Side-chain swaps in an antibody Fv against a Paenibacillus Knr4/Smi1-like protein

The starting design is an antibody Fv, a heavy and a light variable domain, and it has no reliably predicted way of sitting on its target. That target is a Knr4/Smi1-like domain-containing protein from Paenibacillus, possibly just one domain of it. Every structure and every effect on binding here is computed, and none is measured.

Target sequence: MSNMQIENIQKYYGIVFPHEYLEFQREAGGKAFDVIEYGDVIDWEIRFSILDDQFIENNINMVDDVNPDPRRIIPFAWSVSSGNNYFLDYRKNSESPAVLVMDHEEAMVREDAESESETPEQAQQLLEENVREIAANFNAFIACLKARSSNPVE

Starting design: VH: QVQLVQSGAEVKKPGSSVKVSCKASGGSFKFMIIHWVRQAPGQGLEWMGEIVIILDSADYNQRFKGRVTITADESTSTAYMELSSLRSEDTAVYYCARFYSLYDDDYRHIWGQGTLVTVSS VL: DIVMTQTPLSLSVTPGQPASISCRSSQSLSYKIYHTLLHWYLQKPGQSPQLLIYEASNRASGVPDRFSGSGSGTDFTLKISRVEAEDVGVYYCMQQLDLPLTFGQGTKLEIK

Co-folded model of the target and the binder:
Amino acid sequence: MSNMQIENIQKYYGIVFPHEYLEFQREAGGKAFDVIEYGDVIDWEIRFSILDDQFIENNINMVDDVNPDPRRIIPFAWSVSSGNNYFLDYRKNSESPAVLVMDHEEAMVREDAESESETPEQAQQLLEENVREIAANFNAFIACLKARSSNPVE
Amino acid sequence: QVQLVQSGAEVKKPGSSVKVSCKASGGSFKFMIIHWVRQAPGQGLEWMGEIVIILDSADYNQRFKGRVTITADESTSTAYMELSSLRSEDTAVYYCARFYSLYDDDYRHIWGQGTLVTVSS
Amino acid sequence: DIVMTQTPLSLSVTPGQPASISCRSSQSLSYKIYHTLLHWYLQKPGQSPQLLIYEASNRASGVPDRFSGSGSGTDFTLKISRVEAEDVGVYYCMQQLDLPLTFGQGTKLEIK
């Protein structure tokens, strides 16, 4: 991963990745993690997205049709086991984005949200239901992680 | 430039424990993953476990069956590996190391100098 | 566990001659298409292991160009085009795809 690739991604979205996220990625980017909330494992085998030349196109192809705001809600991780996606949400605080999670199985695509709505505002509200905040920022999200040693089913 | 400096050689009796330290310098210790590898005399390399320091989360090779404990102290930039219930076959050189990262554009993959632990009666 | 198998386990080479070491994994070491989490280390006598090759084919900083790595999937090769006296030691492949991390048995290189 080069600093140029990271700069290109940041320029495309008009954002700055958190320092903690970049440092975490550089060392732990290849590892898998489980997600813990209130003492319980709520998600398994999440892996961080590689910040390379394919990052933007992968987001466009894989998540933009279920993402409430694809230019300011930026995917950064996903679960191999559940298909859930994890995002940095820059809409409220551009310097300290919150972390959102999307339940893959219950996410409504944009086309369906639009067809079930009478107004653009109603469609947007349906898309907002695809996500919930899991942490106030990336540092708080780190506290929700546990490094995987083995498949949690076994 | 990051360096890993380990504690000195130890002679231990069977049934006791040993705790080897690994002090990191020249980097952001908080974000490191520190691995532990051992090498018995004339033998190959055996991975013992790792710690993801910012998570305070360790993972172990099951071959050690709970005899290994890996910890870290951010205030001193030092990782530790403790091996309990020592046997003569635990005689080895013990290394701490940082391994390759997918995003590594500097010299993050380094090994400590090794610590000889001799287990004898 | 991913099993790593090296051949030969011992190699005796006349200085200036080529050397070739094979490493085979029990499963593919490919990660996200473009990455191969297979590395080569050299442990010189009395020293800690040092990285030679990362991701199958990339030379680590300061490693002479007479060292080259190749392979993908499960089959990997380390080649030395002209062996020199300083190349003596034990060569290990290592996989970094899954825990526990595992090494090949080692290939001891000696000078004839």
């Amino acid at each position: 991963m080069s600093n140029m690739q990271i700069e290109n991604i940041q320029k495309y979205y008009g954002i700055v990745f958190p320092h903690e996220y970049l440092e975490f990625q550089r060392e732990a980017g290849g590892k898998a993690f489980d997600v813990i909330e209130y003492g319980d494992v709520i998600d398994w085998e999440i892996r961080f997205s590689i910040l390379d030349d394919q990052f933007i196109e992968n987001n466009i192809n894989m998540v933009d049709d279920v993402n409430p705001d694809p230019r300011r809600i930026i995917p950064f991780a996903w679960s191999v086991s559940s298909g859930n996606n994890y995002f940095l949400d820059y809409r409220k605080n551009s310097e300290s984005p919150a972390v959102l999670v999307m339940d893959h199985e219950e996410a409504m695509v944009r086309e369906d949200a639009e067809s079930e709505s009478e107004t653009p505002e109603q469609a947007q509200q349906l898309l907002e239901e695809n996500v919930r905040e899991i942490a106030a920022n990336f540092n708080a999200f780190i506290a929700c992680l546990k490094a995987r040693s083995s498949n949690p089913v076994e | 430039q990051v360096q890993l400096v380990q504690s000195g050689a130890e002679v231990k009796k069977p049934g006791s424990s040993v705790k080897v330290s690994c002090k990191a310098s020249g980097g952001s210790f908080k974000f490191m993953i520190i691995h532990w590898v051992r090498q018995a005399p004339g033998q190959g390399l055996e991975w013992m476990g790792e710690i993801v320091i910012i998570l305070d989360s360790a993972d172990y090779n099951q071959r050690f069956k709970g005899r290994v404990t890996i910890t870290a102290d951010e205030s001193t930039s030092t990782a530790y590996m403790e091996l309990s219930s020592l046997r003569s076959e635990d005689t080895a050189v013990y290394y701490c190391a940082r391994f390759y990262s997918l995003y590594d554009d500097d010299y993050r993959h380094i090994w400590g100098q090794g610590t000889l632990v001799t287990v004898s009666s | 566990d991913i099993v790593m198998t090296q051949t030969p386990l011992s190699l005796s080479v006349t200085p200036g001659q080529p050397a070739s070491i094979s490493c085979r994994s029990s499963q593919s070491l490919s990660y996200k298409i473009y990455h191969t989490l297979l590395h080569w280390y050299l442990q010189k006598p009395g020293q800690s292991p040092q990285l030679l090759i990362y991701e199958a084919s990339n030379r680590a900083s300061g490693v002479p160009d007479r060292f080259s790595g190749s392979g993908s999937g499960t089959d990997f090769t380390l080649k030395i085009s002209r062996v020199e006296a300083e190349d003596v030691g034990v060569y290990y492949c290592m996989q970094q795809l899954d825990l526990p991390l595992t090494f090949g048995q080692g290939t001891k290189l000696e000078i004839k």

Binder residues are labelled heavy or light, and numbering runs sequentially along each chain, with no antibody scheme. Each candidate is compared with the template, meaning the best design so far.

1. Heavy D59H is a predicted regression from the template. The swap replaces a negatively charged CDR-H2 side chain with a larger, mostly neutral ring. Either charge or shape could matter, but neither version docks clearly enough to show a lost contact. The starting design remains the template.

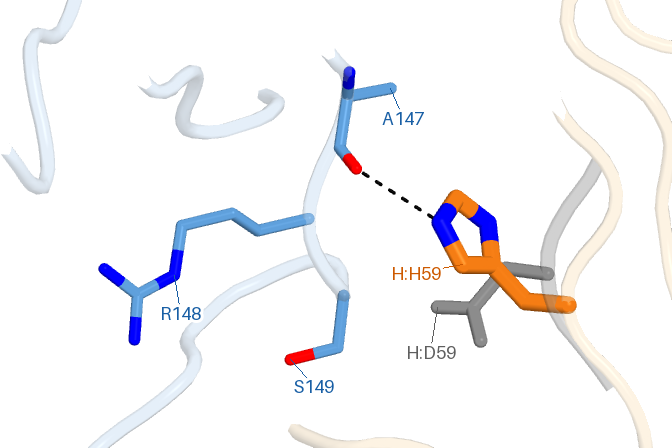
Heavy D59H with target A147, R148 and S149, showing the old side chain in gray, the new one in orange and target residues in blue. Here and below, any dashes link polar atoms that lie close in one sampled model; a bond that most other predictions lack is treated as absent in the text.

2. The thing to know about heavy Y103L is that it weakens the modelled interaction. Leucine keeps this CDR-H3 position hydrophobic but gives up the flat ring and the hydroxyl. With the pose uncertain before and after, there is no telling which is missed. Heavy Y103 stays.

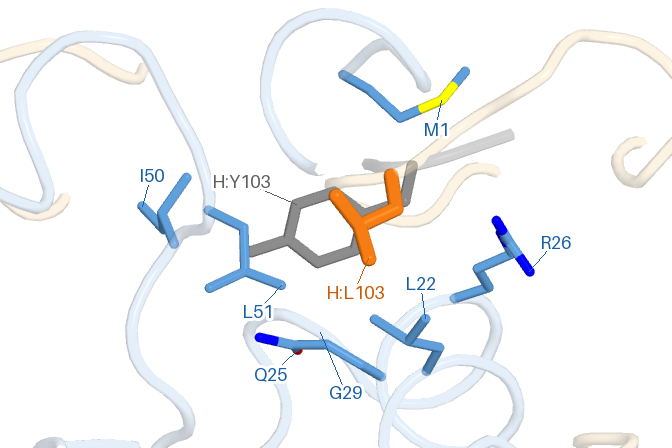
Heavy Y103L with target residues including L22, Q25, R26 and L51.

3. The predicted affinity with heavy I33Y trails that of the template. A branched aliphatic side chain in CDR-H1 becomes a longer aromatic one with a polar tip. It may need more room than the site offers, though that is a guess without a settled pose. The swap is dropped.

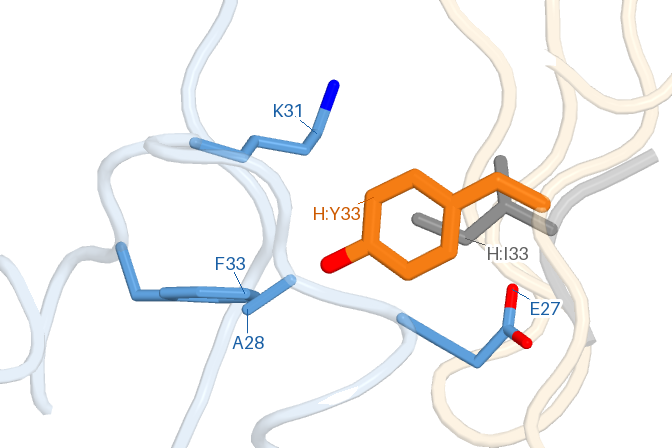
Heavy I33Y with target E27, A28, K31 and F33.

4. Should the binder carry heavy F31L, its affinity is expected to fall. Both side chains are greasy, which suggests that hydrophobicity alone is not enough at this CDR-H1 position. Neither design is placed firmly enough to read contacts from, and the template is unchanged.

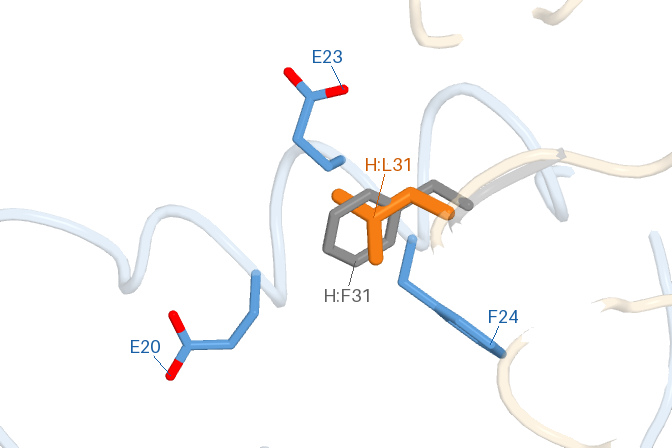
Heavy F31L with target E20, E23 and F24.

5. Heavy S57R versus the template gives the predicted advantage to the template. A small polar residue in CDR-H2 becomes long and positively charged. The target is acidic overall, but a charge generally needs a well-placed partner to pay off, and these uncertain poses cannot establish one. Serine is kept.

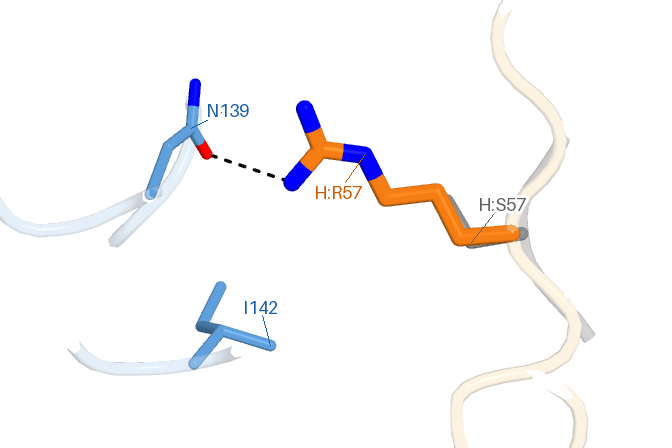
Heavy S57R with target N139 and I142, with the old binder laid onto the new pose.

6. After heavy F31R, the binder likely binds more loosely in the prediction. The rigid, nonpolar CDR-H1 ring gives way to a flexible cation that is costly to bury. Docking remains unresolved, so the most one can infer is that positive charge does not make up for the ring. The swap is discarded.

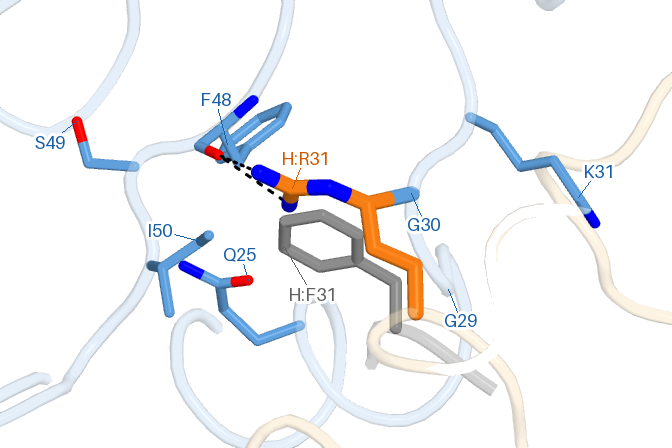
Heavy F31R with target residues including Q25, G29, K31 and F48, with the old binder superimposed on the new pose.

7. Light L99I comes out as essentially no change in predicted binding. Leucine and isoleucine share size and hydrophobicity and differ in where they branch, so this is a mild change to CDR-L3. Since neither version has a dependable pose, it says little about how snug the site is. The template keeps light L99.

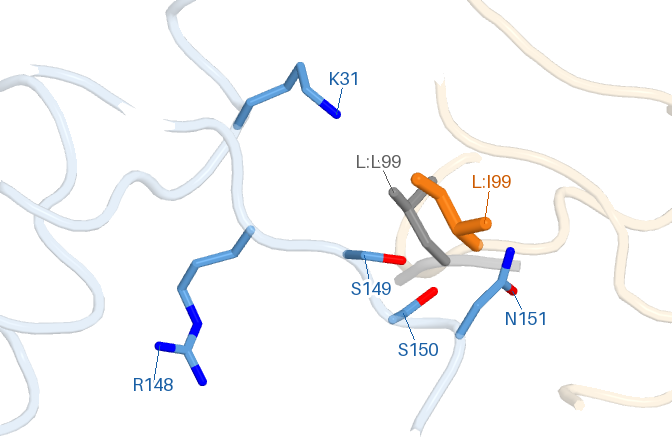
Light L99I with target K31, R148, S149, S150 and N151.

8. What to know about heavy S57L is that it is predicted to weaken the interaction. Again there are no trustworthy contacts to compare. A charged and a hydrophobic replacement have now both done worse, which points tentatively to what they share: added bulk and a missing hydroxyl. Heavy S57 remains.

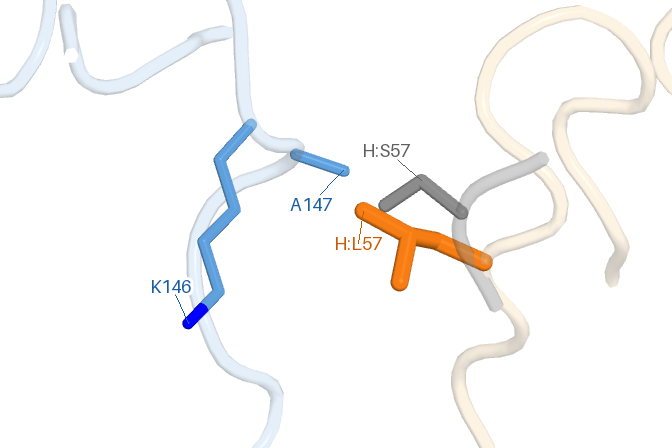
Heavy S57L with target K146 and A147.

9. The computed affinity with heavy F31M falls short of the template's. Methionine is nonpolar and flexible enough to fit many sites, but like leucine and arginine it lacks an aromatic face. That is a plausible common cause, although the unsettled poses cannot confirm it. The template is still the starting design.

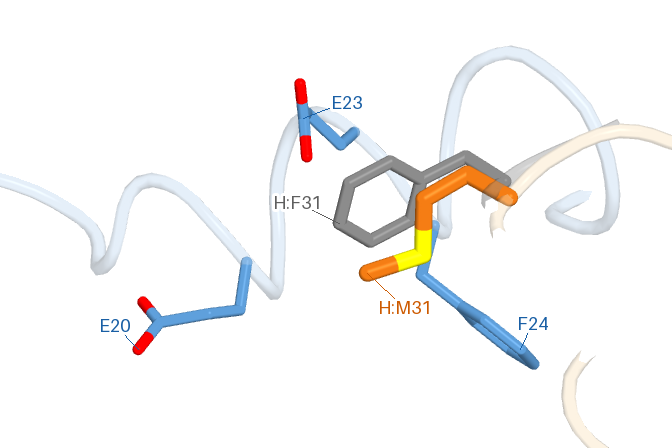
Heavy F31M with target E20, E23 and F24.

10. Should the binder carry heavy Y100S, its affinity is predicted to rise. With tyrosine at this CDR-H3 position the binder has no dependable pose. With serine it can be placed, yet the serine itself makes no consistent contact with the target, so direct contacts do not explain the gain. Perhaps the large ring obstructs the loop or its approach to the target. This candidate becomes the template.

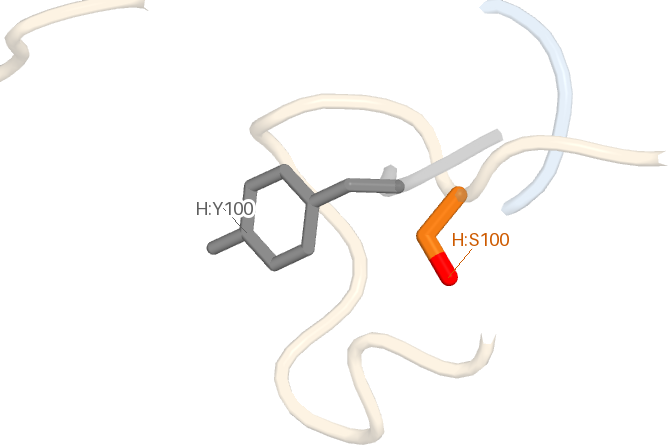
Heavy Y100S, with no target residue near enough to draw.

11. Light K32D versus the template gives a large predicted advantage to the candidate. The CDR-L1 lysine only grazes target W78, whereas the shorter aspartate rests against it. The whole pose also shifts. Heavy F31 and M32 come into contact with target E27, and heavy D59 gains a hydrogen bond to target S149, while heavy S101 loses its packing against target E27, A28 and G29. Aspartate is no obvious partner for tryptophan, so the benefit may come from how a shorter, oppositely charged side chain lets the Fv reseat. Light K32D joins heavy Y100S in the template.

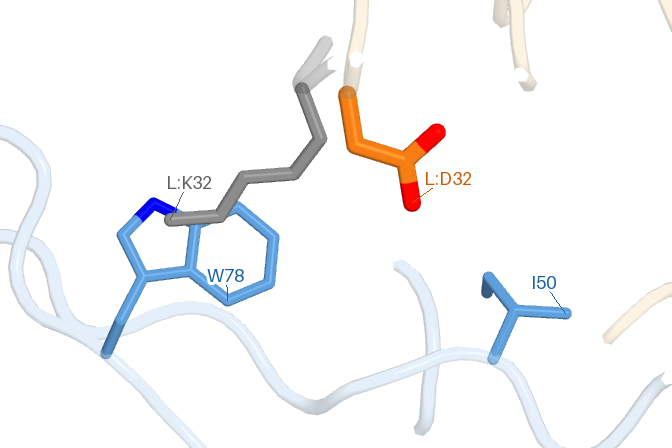
Light K32D with target I50 and W78, with the old binder laid onto the new pose.

12. After heavy F31L, now made on the updated template, the binder is predicted to bind far more loosely. This time the contacts can be read. Phenylalanine lies across target E20, E23, F24 and E27, along one helix, and leucine reaches only target E23. Heavy R98 also ends up near target R26, bringing positive charges together. A broad ring seems to cover this helix in a way leucine cannot, which fits the earlier losses with leucine, arginine and methionine. Heavy F31 stays.

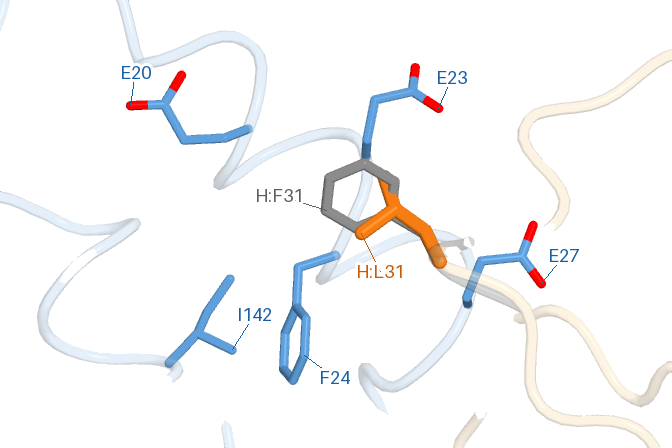
Heavy F31L with target E20, E23, F24, E27 and I142.

13. Heavy S57V is a large predicted regression from the template. Serine and valine both just brush target A147, so the local contact does not account for it. Nearby, however, heavy D59 loses its hydrogen bond to target S149. Valine, like arginine and leucine, is bulkier than serine and has no hydroxyl, so a reasonable inference is that serine helps CDR-H2 hold a useful shape. The swap is not carried forward.

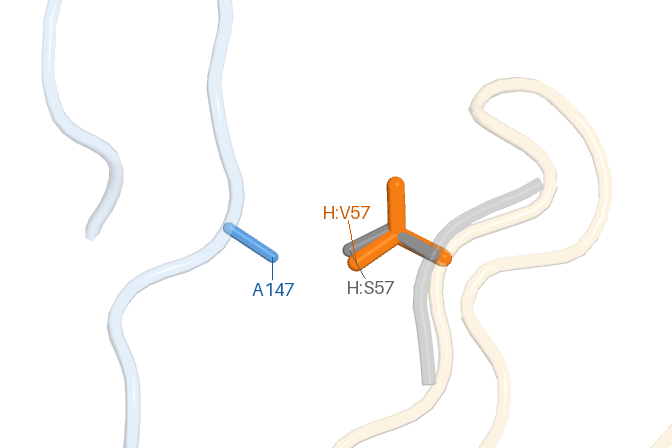
Heavy S57V with target A147.

14. The thing to know about light Y31W is that it weakens the computed interaction. The CDR-L1 tyrosine nestles against target G30, R47, I50 and W78, hydrogen bonds to the backbone of target G29 and F48, and bonds to target R47 through its own backbone. Tryptophan trades those bonds for one to the backbone of target G30 and loses the packing against target W78. Elsewhere, heavy F31 leaves target E27 and heavy V52 leaves target K31. Heavy S101 shifts its packing from target R26 to E27 and G29, and heavy Y103 picks up target M1. The bigger ring apparently cannot reproduce tyrosine's fit and polar anchoring, and the template keeps light Y31.

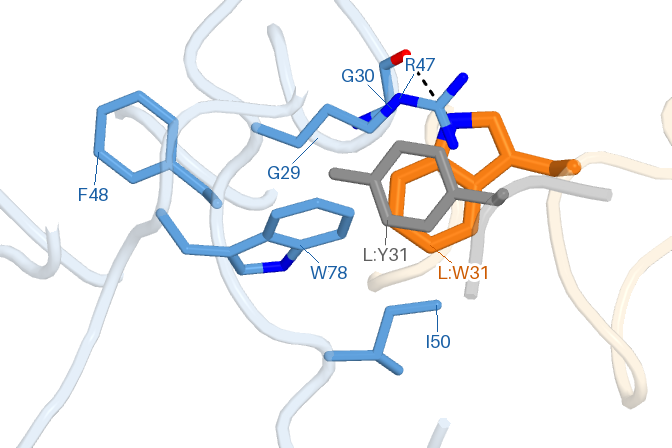
Light Y31W with target G29, G30, R47, F48, I50 and W78.

15. The predicted affinity with heavy L102S exceeds that of the template. The CDR-H3 leucine has no persistent target contact, and serine only skims target I50. Light L37 gains contact with target G30, while heavy F31 loses target E27 and heavy S101 loses a hydrogen bond to the backbone of target R26. That mixed exchange does not clearly explain the result. Removing hydrophobic bulk that has no partner on the target may let the loop settle more comfortably. Heavy L102S goes into the template.

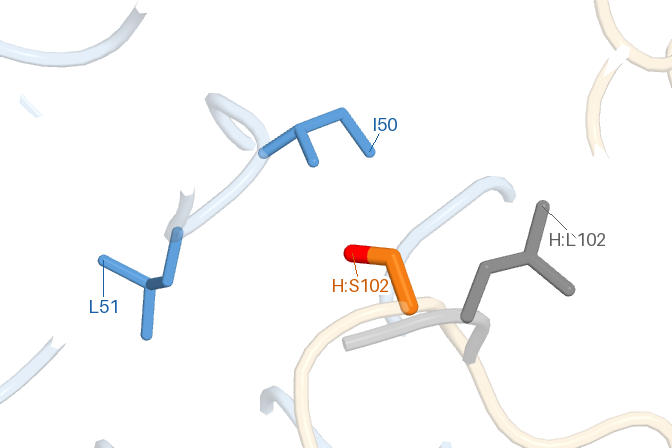
Heavy L102S with target I50 and L51.

16. Should the binder carry light Y31L, its modelled affinity will fall. Leucine still touches target G30, R47 and I50, but the contact with target W78 and this position's hydrogen bonds to target R47 and F48 disappear. Light D32 also comes off target W78, heavy V52 off target K31, and heavy Y103 off target L51. New contacts from heavy I33 to target E27 and K31, and a bond from the light L97 backbone to target R47, do not compensate. With the tryptophan result, this suggests that the site favors tyrosine's combination of ring and hydroxyl. The swap is dropped.

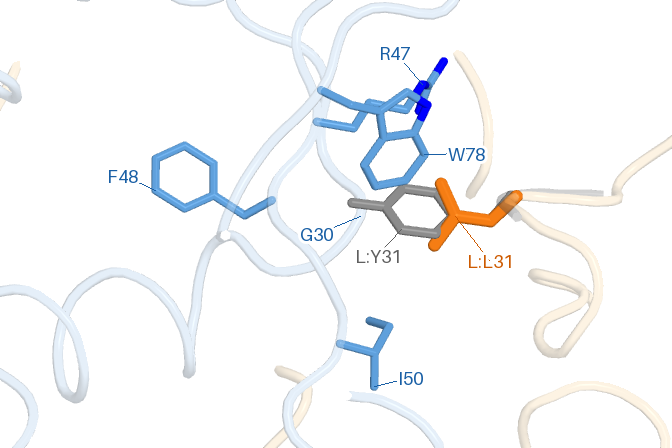
Light Y31L with target G30, R47, F48, I50 and W78.

17. Heavy S102A versus the template is roughly a tie in predicted binding. Serine's faint touch on target I50 goes, alanine makes no lasting contact, and heavy Y103 loses its packing against target L51. Since removing the hydroxyl costs little, the earlier gain over leucine probably reflects smaller size. The template keeps serine.

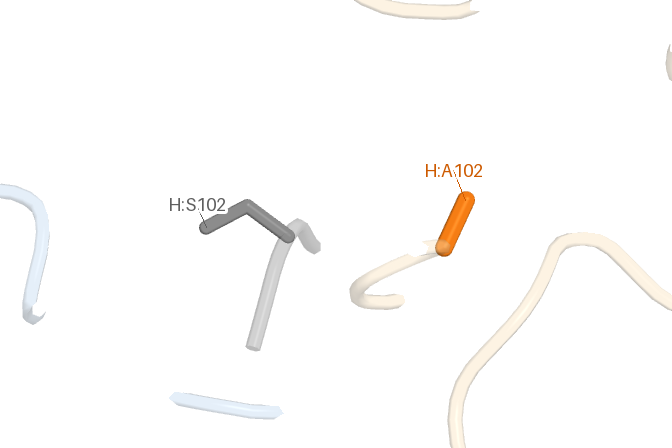
Heavy S102A, with the old binder superimposed on the new pose and no target residue near enough to draw.

The best design overall is candidate 15, which carries heavy Y100S, heavy L102S and light K32D. It is predicted to bind far better than the start, and its interface is modelled with confidence.

Final design: VH: QVQLVQSGAEVKKPGSSVKVSCKASGGSFKFMIIHWVRQAPGQGLEWMGEIVIILDSADYNQRFKGRVTITADESTSTAYMELSSLRSEDTAVYYCARFSSSYDDDYRHIWGQGTLVTVSS VL: DIVMTQTPLSLSVTPGQPASISCRSSQSLSYDIYHTLLHWYLQKPGQSPQLLIYEASNRASGVPDRFSGSGSGTDFTLKISRVEAEDVGVYYCMQQLDLPLTFGQGTKLEIK

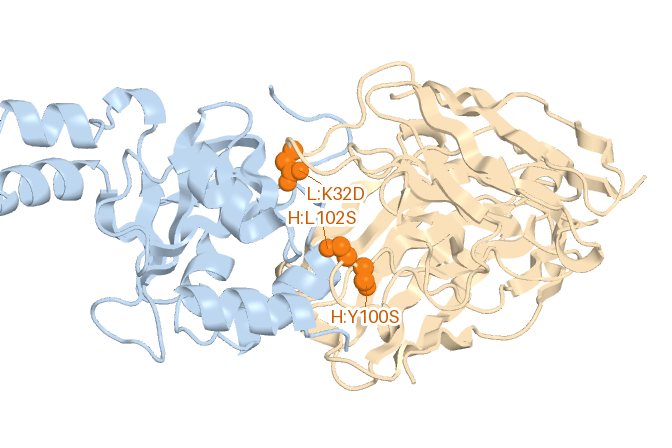
The whole final complex, with the target in pale blue, the binder in pale orange and the side chains that differ from the start as orange spheres.

So what does this target want? The predictions favor aromatic side chains at a few anchor points. Heavy F31 covers the helix at target E20, E23 and F24. Light Y31 sits among target G30, R47, I50 and W78 and bonds to the backbone of target F48. Heavy Y103 lies against target I6, Q25, R26 and L51 and bonds to the backbone of target L22. Every replacement tried at these positions does worse, although heavy Y103 is tested only with leucine, before the pose settles.

Around the anchors, the predictions favor short side chains: serine at heavy 57, serine or alanine at heavy 102, and aspartate over lysine at light 32, beside target W78. They also favor serine at heavy 100, which in the final model touches target R26 and hydrogen bonds to target E27. Heavy D59, preferred over histidine, hydrogen bonds to target S150.

The final model also has salt bridges from heavy E50 to target K31, heavy R98 to target E27 and heavy D104 to target R26, and a hydrophobic contact from heavy L55 to target F33, L145 and A147. No swap tests these, so their importance is less certain. What the predictions disfavor is replacing the anchor rings, even with a larger one at light 31, and adding bulk at heavy 33, 57, 100 or 102.